User: The target is the bacterial flagellar basal-body rod protein FlgC: MRIGSLADAMRYSATGLTAERSRMDVISTNLANANSIARKGEEGYRRRLVSLTSTESGVAIESIKPDMKTAFQEKYEPGHDYANDRGYITMSNIDPISEMVDMIGASRAYEANIAAFNTAKGMQNSALQIGKA

The starting design is a 64-residue minibinder: MSAEELFRRFRQSLRDNGFDDLLDAVMAGEPVEFPSAEIDDDGRMHSIMKDPDGNVYEVSFPVA

Computed backbone of the complex, before any changes:
């Protein structure tokens, strides 16, 4: 077993930790804005979409972009200050079910990267200790 | 809110309600379903979840 190979595994896992933490932060921001209400004539808050990419060198955020495809939610609230002339308010396009699914997926991936990193680190330390006689 | 705190709140709510089978399914990577989910005005998630065996759980935790 080569020490450089273990360092590469640790580096790869570390990039995954950073990427998944960023994904979870985006999910948290989406959840915090899920019930936001647009002012009259303005668009609602758009869900942020995270894409990850993996290469031989690691995992990275490919993009964080607003969701331009999903329609905003509308709610009939004719007494609301931000209701339009038809009595509707415009809300975000964030679906709480989708965010729950993404939260669990991101959390599982984050924990897996921690486990992989700690395993590689432990193996590297053991290899160095073996060399000490 | 930190990424770690969000997931910790979710797990803690399962433990607090005695939903250990659901928590085990989530942590084991088993498929779980979300028939409904809603965030109330106080920033709490309210969700109905199902485990792989079809058991139904009412889950609530702060997300904002």
């Amino acid at each position: 077993m080569r020490i450089g190979s273990l360092a590469d595994a640790m580096r790869y896992s570390a990039t995954g930790l950073t990427a998944e933490r960023s994904r979870m932060d985006v999910i948290s921001t989406n959840l915090a804005n899920a019930n936001s209400i647009a002012r009259k004539g303005e668009e609602g808050y758009r869900r942020r979409l995270v894409s990850l990419t993996s290469t031989e060198s690691g995992v990275a955020i490919e993009s964080i972009k607003p969701d331009m495809k999903t329609a905003f939610q509308e709610k009939y609230e004719p007494g609301h200050d931000y209701a339009n002339d038809r009595g509707y308010i415009t809300m975000s396009n964030i679906d709480p079910i989708s965010e729950m699914v993404d939260m669990i997926g991101a959390s599982r991936a984050y924990e897996a990267n921690i486990a992989a990193f700690n395993t590689a680190k432990g193996m590297q330390n053991s290899a160095l200790q073996i060399g000490k006689a | 809110m930190s990424a770690e705190e969000l997931f910790r709140r979710f797990r803690q709510s399962l433990r607090d309600n005695g939903f250990d089978d659901l928590l085990d399914a989530v942590m084991a990577g088993e498929p779980v379903e979300f028939p409904s989910a809603e965030i109330d005005d106080d920033g709490r998630m309210h969700s109905i979840m199902k485990d792989p065996d079809g058991n139904v759980y009412e889950v609530s935790f702060p997300v904002a």

What does the site look like?

Expert: It is mostly helical and spans two stretches of FlgC. One includes M24, S28, L31 and the loop residue N35. The other presents a hydrophobic surface of P96, I97, M100, V101, M103 and I104, followed by polar S107 and charged R108 and E111. The binder meets them with two helices, three strands and several loops. All structures and binding effects described here are computed estimates, and none has been tested by experiment.

User: With the starting design as the reference, what does the swap F10R do in the binder's first helix?

Expert: Predicted affinity is far lower. Binder F10 lies against the target's M100, M103 and I104, whereas the arginine variant has no reliable pose. The likely cost is putting a charge among nonpolar side chains that cannot compensate for the water it loses. F10 stays.

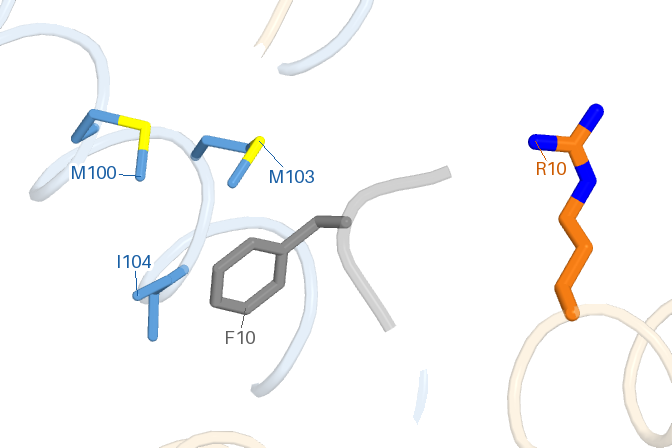
F10R laid onto the reference pose, with the old side chain in gray, the new one in orange, and target M100, M103 and I104 in blue. Here and below, any dashes link polar atoms that lie close in one sampled model; only those that persist from model to model count as bonds in the text.

User: What about L6I, in the same helix?

Expert: It comes out ahead in the prediction and becomes the reference. Leucine touches target S28, L31 and M103, while isoleucine keeps only M103. Elsewhere, binder F7 gains target I104 and binder F34 gains target I97, though the backbone of binder E30 loses its hydrogen bond to target R108. Isoleucine branches closer to the backbone, which may let the surrounding hydrophobic groups settle better.

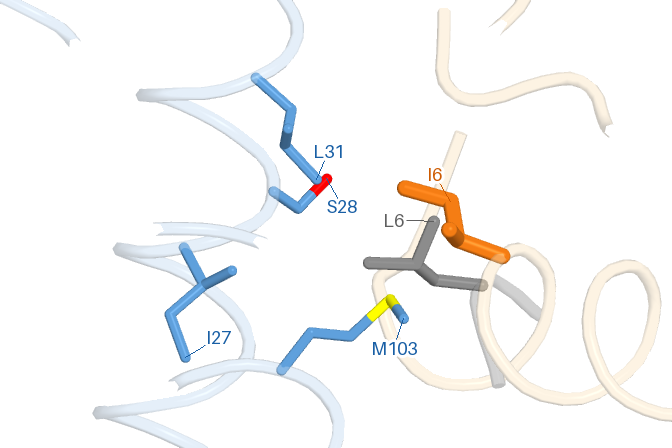
L6I beside target I27, S28, L31 and M103.

User: And F7W, one position along?

Expert: This is a predicted gain, so the reference now carries L6I and F7W. Tryptophan keeps phenylalanine's contacts with target I104 and S107, and also reaches E111 and hydrogen-bonds to it. A large ring with an NH donor seems well suited to this border between hydrophobic and polar surface.

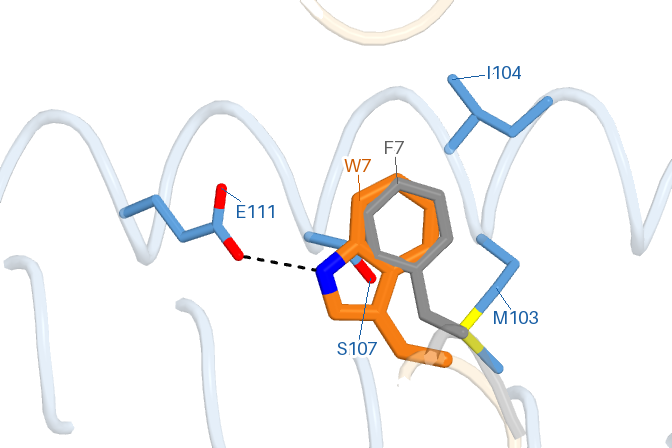
F7W with target M103, I104, S107 and E111.

User: How does V63W fare, near the binder's C terminus?

Expert: It falls far behind in the prediction and is dropped. The loop valine rests on target L31, but with tryptophan the binder cannot be placed with confidence. There may be too little room for such a large, rigid ring.

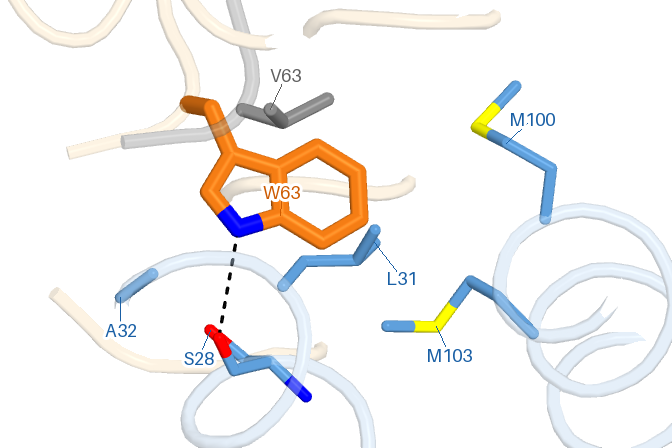
V63W near target S28, L31, A32, M100 and M103.

User: What happens with F61V, in the third strand?

Expert: The predicted loss is large, and F61 is kept. Its ring reaches target M100, while the valine variant yields no dependable complex. Valine is hydrophobic and suits strands, but is probably too short to fill this space. The ring may also support the binder's own fold.

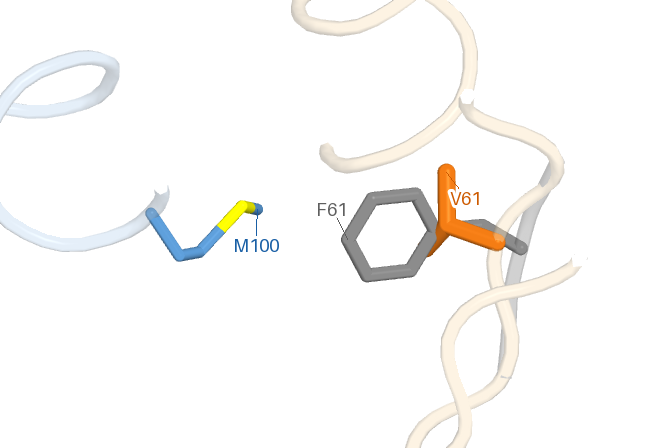
F61V next to target M100.

User: Back in the first helix, what does A3E do?

Expert: Predicted affinity is much lower, so alanine stays. Binder A3 sits against target M24, and the glutamate variant has no convincing pose. A longer, negatively charged side chain is plausibly a poor partner for that nonpolar spot.

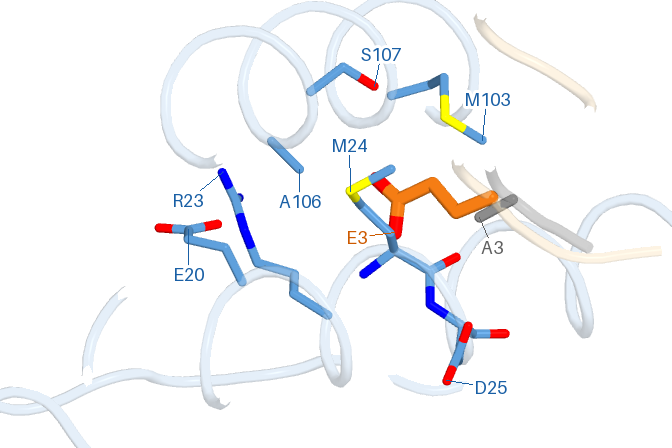
A3E overlaid on the reference pose, among target residues including E20, M24, D25 and M103.

User: What about I39M, in the first strand?

Expert: That variant comes out far behind in the prediction and is set aside. Binder I39 touches target P96 while its backbone hydrogen-bonds to target N35. With methionine, the placement is uncertain. Branched isoleucine may steady the strand for both contacts better than a flexible chain can.

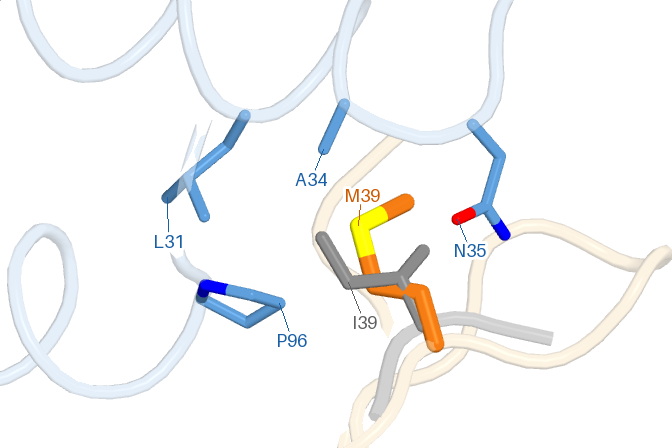
I39M with target L31, A34, N35 and P96.

User: And V26A, in the second helix?

Expert: It brings a large predicted loss, so V26 remains. In the reference, its side chain meets target I104 and its backbone hydrogen-bonds to target R108. Alanine could make the same backbone bond in principle, yet no reliable pose emerges. This suggests that side-chain bulk helps seat the helix.

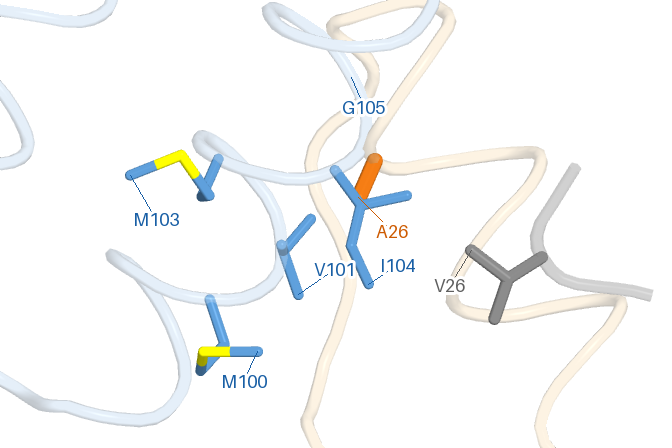
V26A laid onto the reference pose, near target M100, V101, M103, I104 and G105.

User: How does M45E do, in the second strand?

Expert: Predicted affinity is far lower, and the reference is unchanged. Binder M45 lies across target P96 and M100, whereas the glutamate variant finds no clear placement. Its carboxylate probably fits poorly where methionine offers a flexible, nonpolar surface.

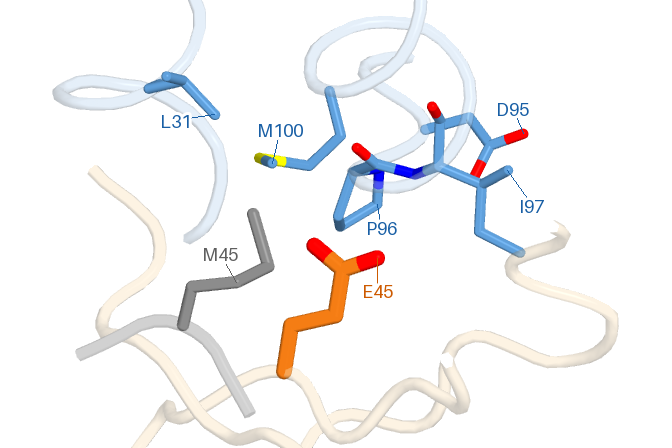
M45E overlaid on the reference pose, with target L31, D95, P96, I97 and M100.

User: What does F10Y give?

Expert: A predicted loss, though smaller than with arginine. Tyrosine keeps the ring's contacts with target M100 and I104. Binder M1 gains a backbone hydrogen bond to target S28, and binder E4 touches target R21 but loses its hydrogen bond to target Y110. These shifts do not clearly explain the result, but both swaps at this position fit a preference for a fully nonpolar side chain. F10 is retained.

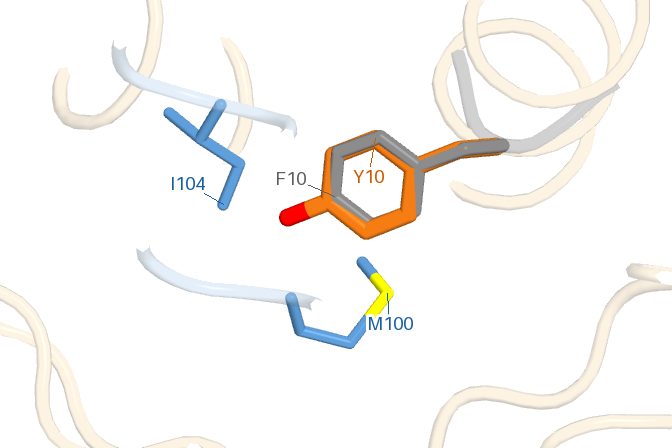
F10Y beside target M100 and I104.

User: What about W7N?

Expert: It lands far behind in the prediction, so W7 stays. Tryptophan covers target I104, S107 and E111 and hydrogen-bonds to E111, while asparagine leaves the pose unresolved. Asparagine can donate hydrogen bonds too, so reach and aromatic surface probably matter here.

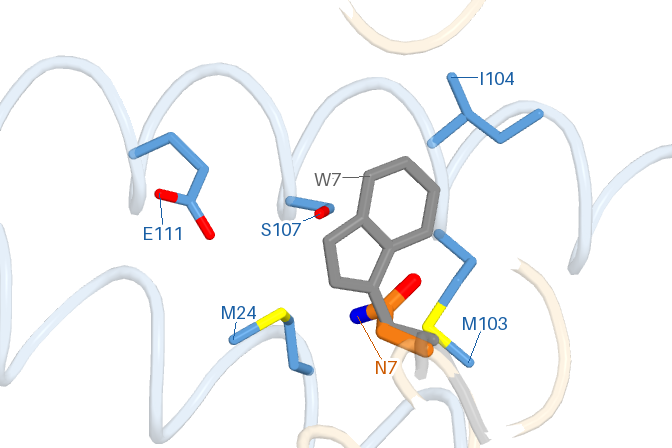
W7N with target M24, M103, I104, S107 and E111.

User: How does V26I compare?

Expert: Predicted affinity is about the same, and the reference keeps valine. Isoleucine preserves the backbone bond to target R108 but loses the I104 contact. Hydrogen bonds from binder E4 to target Y110 and from the binder D40 backbone to target N35 also disappear. Taken with the alanine variant, this hints that branched bulk matters more than the I104 contact itself.

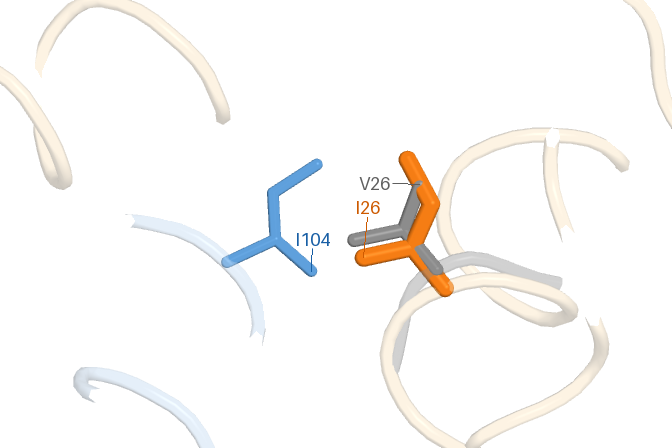
V26I next to target I104.

User: And M45F?

Expert: The result is a large predicted loss, so methionine is kept. Phenylalanine still touches target P96 and M100, although binder A37 loses its contact with P96. That alone hardly explains the size of the drop. Since glutamate also fares badly, the position may need methionine's adaptable shape as well as its nonpolar character.

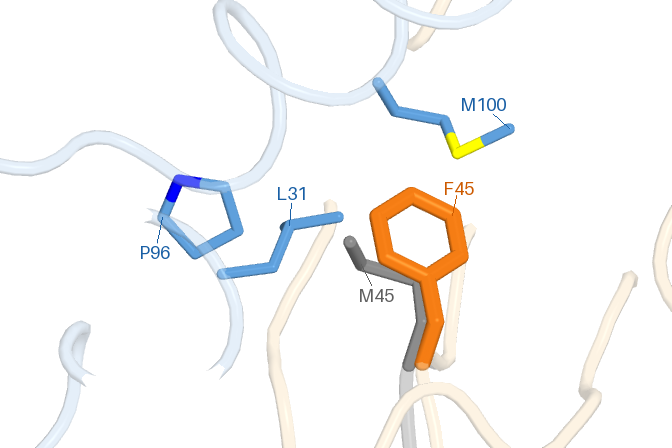
M45F near target L31, P96 and M100.

User: What happens with A3I?

Expert: It comes out level in the prediction and is not carried forward. Alanine touches target M24, and isoleucine adds I27, S28 and M103. Binder S47 and F61 pick up target M100 and M103, respectively, and the binder M1 backbone bonds to target S28. However, binder I6 loses S28 and M103, both of which it touches in the current reference, and binder E4 loses its bond to target Y110. The larger side chain seems partly to take over its neighbor's surface, so new contacts need not add up to a benefit.

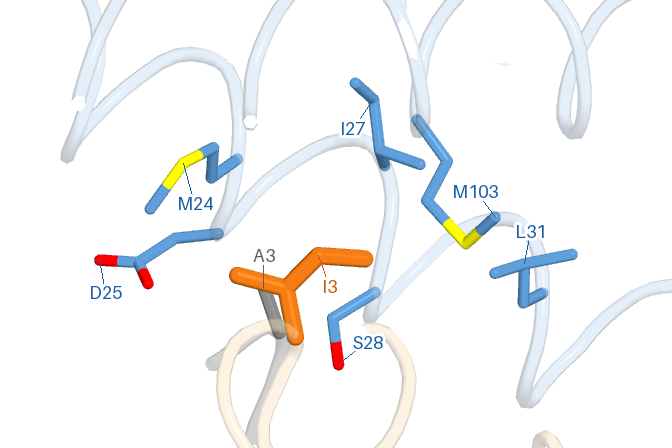
A3I among target M24, D25, I27, S28, L31 and M103.

User: What does I39Y do?

Expert: Predicted affinity is much lower, and I39 stays. In place of isoleucine's contact with target P96 and backbone bond to N35, there is no trustworthy pose. Tyrosine and methionine are both longer and lack branching next to the backbone, which points to a need for a compact, branched shape.

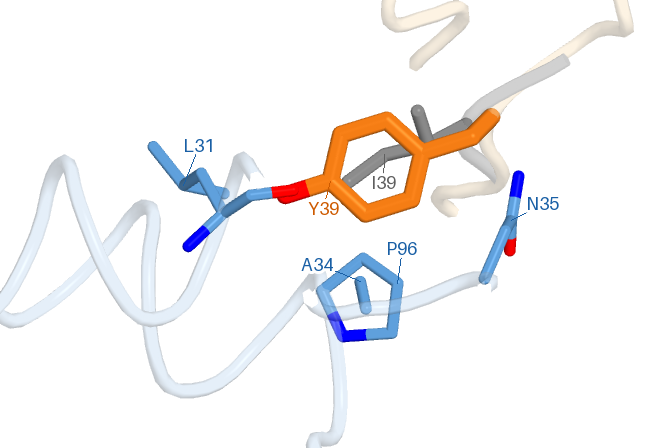
I39Y laid onto the reference pose, with target L31, A34, N35 and P96.

User: How about S47M, in the second strand?

Expert: This variant comes out ahead in the prediction, and S47M joins L6I and F7W in the reference. Serine has no consistent contact with the target, whereas methionine reaches target M100. Binder F34 gives up M100, binder V63 leaves target L31, and binder E4 loses its bond to target Y110. Filling the space beside M100 with a flexible, nonpolar chain apparently outweighs those losses.

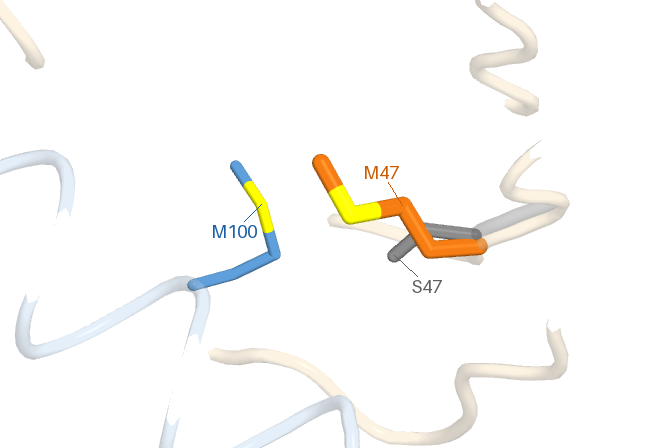
S47M beside target M100.

User: What about A28G, in the second helix?

Expert: Predicted affinity is essentially unchanged, and alanine is kept. Either residue only grazes target R108, so the methyl group probably contributes little to the interface.

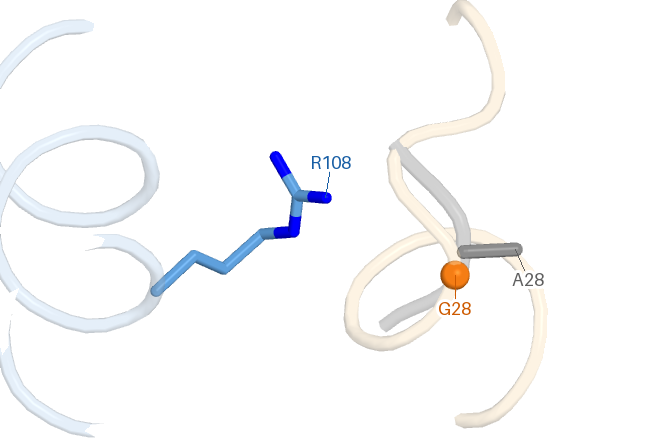
A28G near target R108.

User: And M27L, next to it?

Expert: It is roughly a tie in the prediction, so M27 remains. Both residues hydrogen-bond to target R108 through the backbone, which may explain the tolerance. Binder V26 loses its own backbone bond to R108 without an evident net cost.

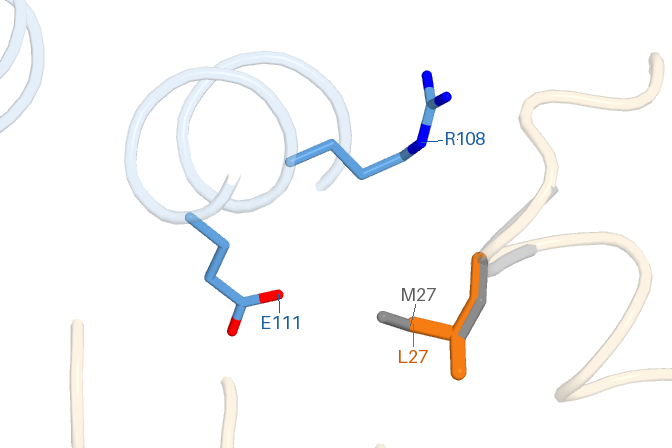
M27L with target R108 and E111.

User: Which design is best overall?

Expert: The variant combining L6I, F7W and S47M, whose predicted affinity is far higher than that of the start: MSAEEIWRRFRQSLRDNGFDDLLDAVMAGEPVEFPSAEIDDDGRMHMIMKDPDGNVYEVSFPVA

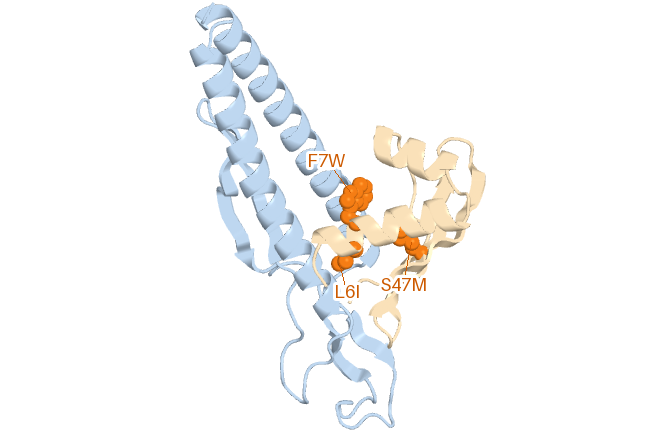
The whole final complex, with the target in pale blue, the binder in pale orange, and the side chains changed by L6I, F7W and S47M as orange spheres.

User: So what does FlgC want from a binder?

Expert: The predictions favor closely fitted nonpolar cover over target P96 through I104. Binder F10, M45, M47 and F61 surround target M100, with phenylalanine preferred at 10 and 61 and flexible methionine at 45 and 47. Binder F34 and A37 extend the cover over target I97, though no swap tests them.

Around that center, they favor tryptophan at binder position 7, spanning target I104 and S107 and bonding to E111, and isoleucine at 6 against target M103. Compact, branched side chains suit two positions that bond through the backbone: isoleucine at 39, by target N35, and valine or isoleucine at 26, by target R108. There is some latitude at binder position 3 for alanine or isoleucine, and for the mild swaps at 27 and 28.

On the binder, the predictions disfavor glutamate at 3 or 45, a charge or hydroxyl at 10, and shrinking 7, 26 or 61. They also disfavor methionine at 39 and bulky rings at 39, 45 or 63, so a hydrophobic side chain appears to help only where its shape fits.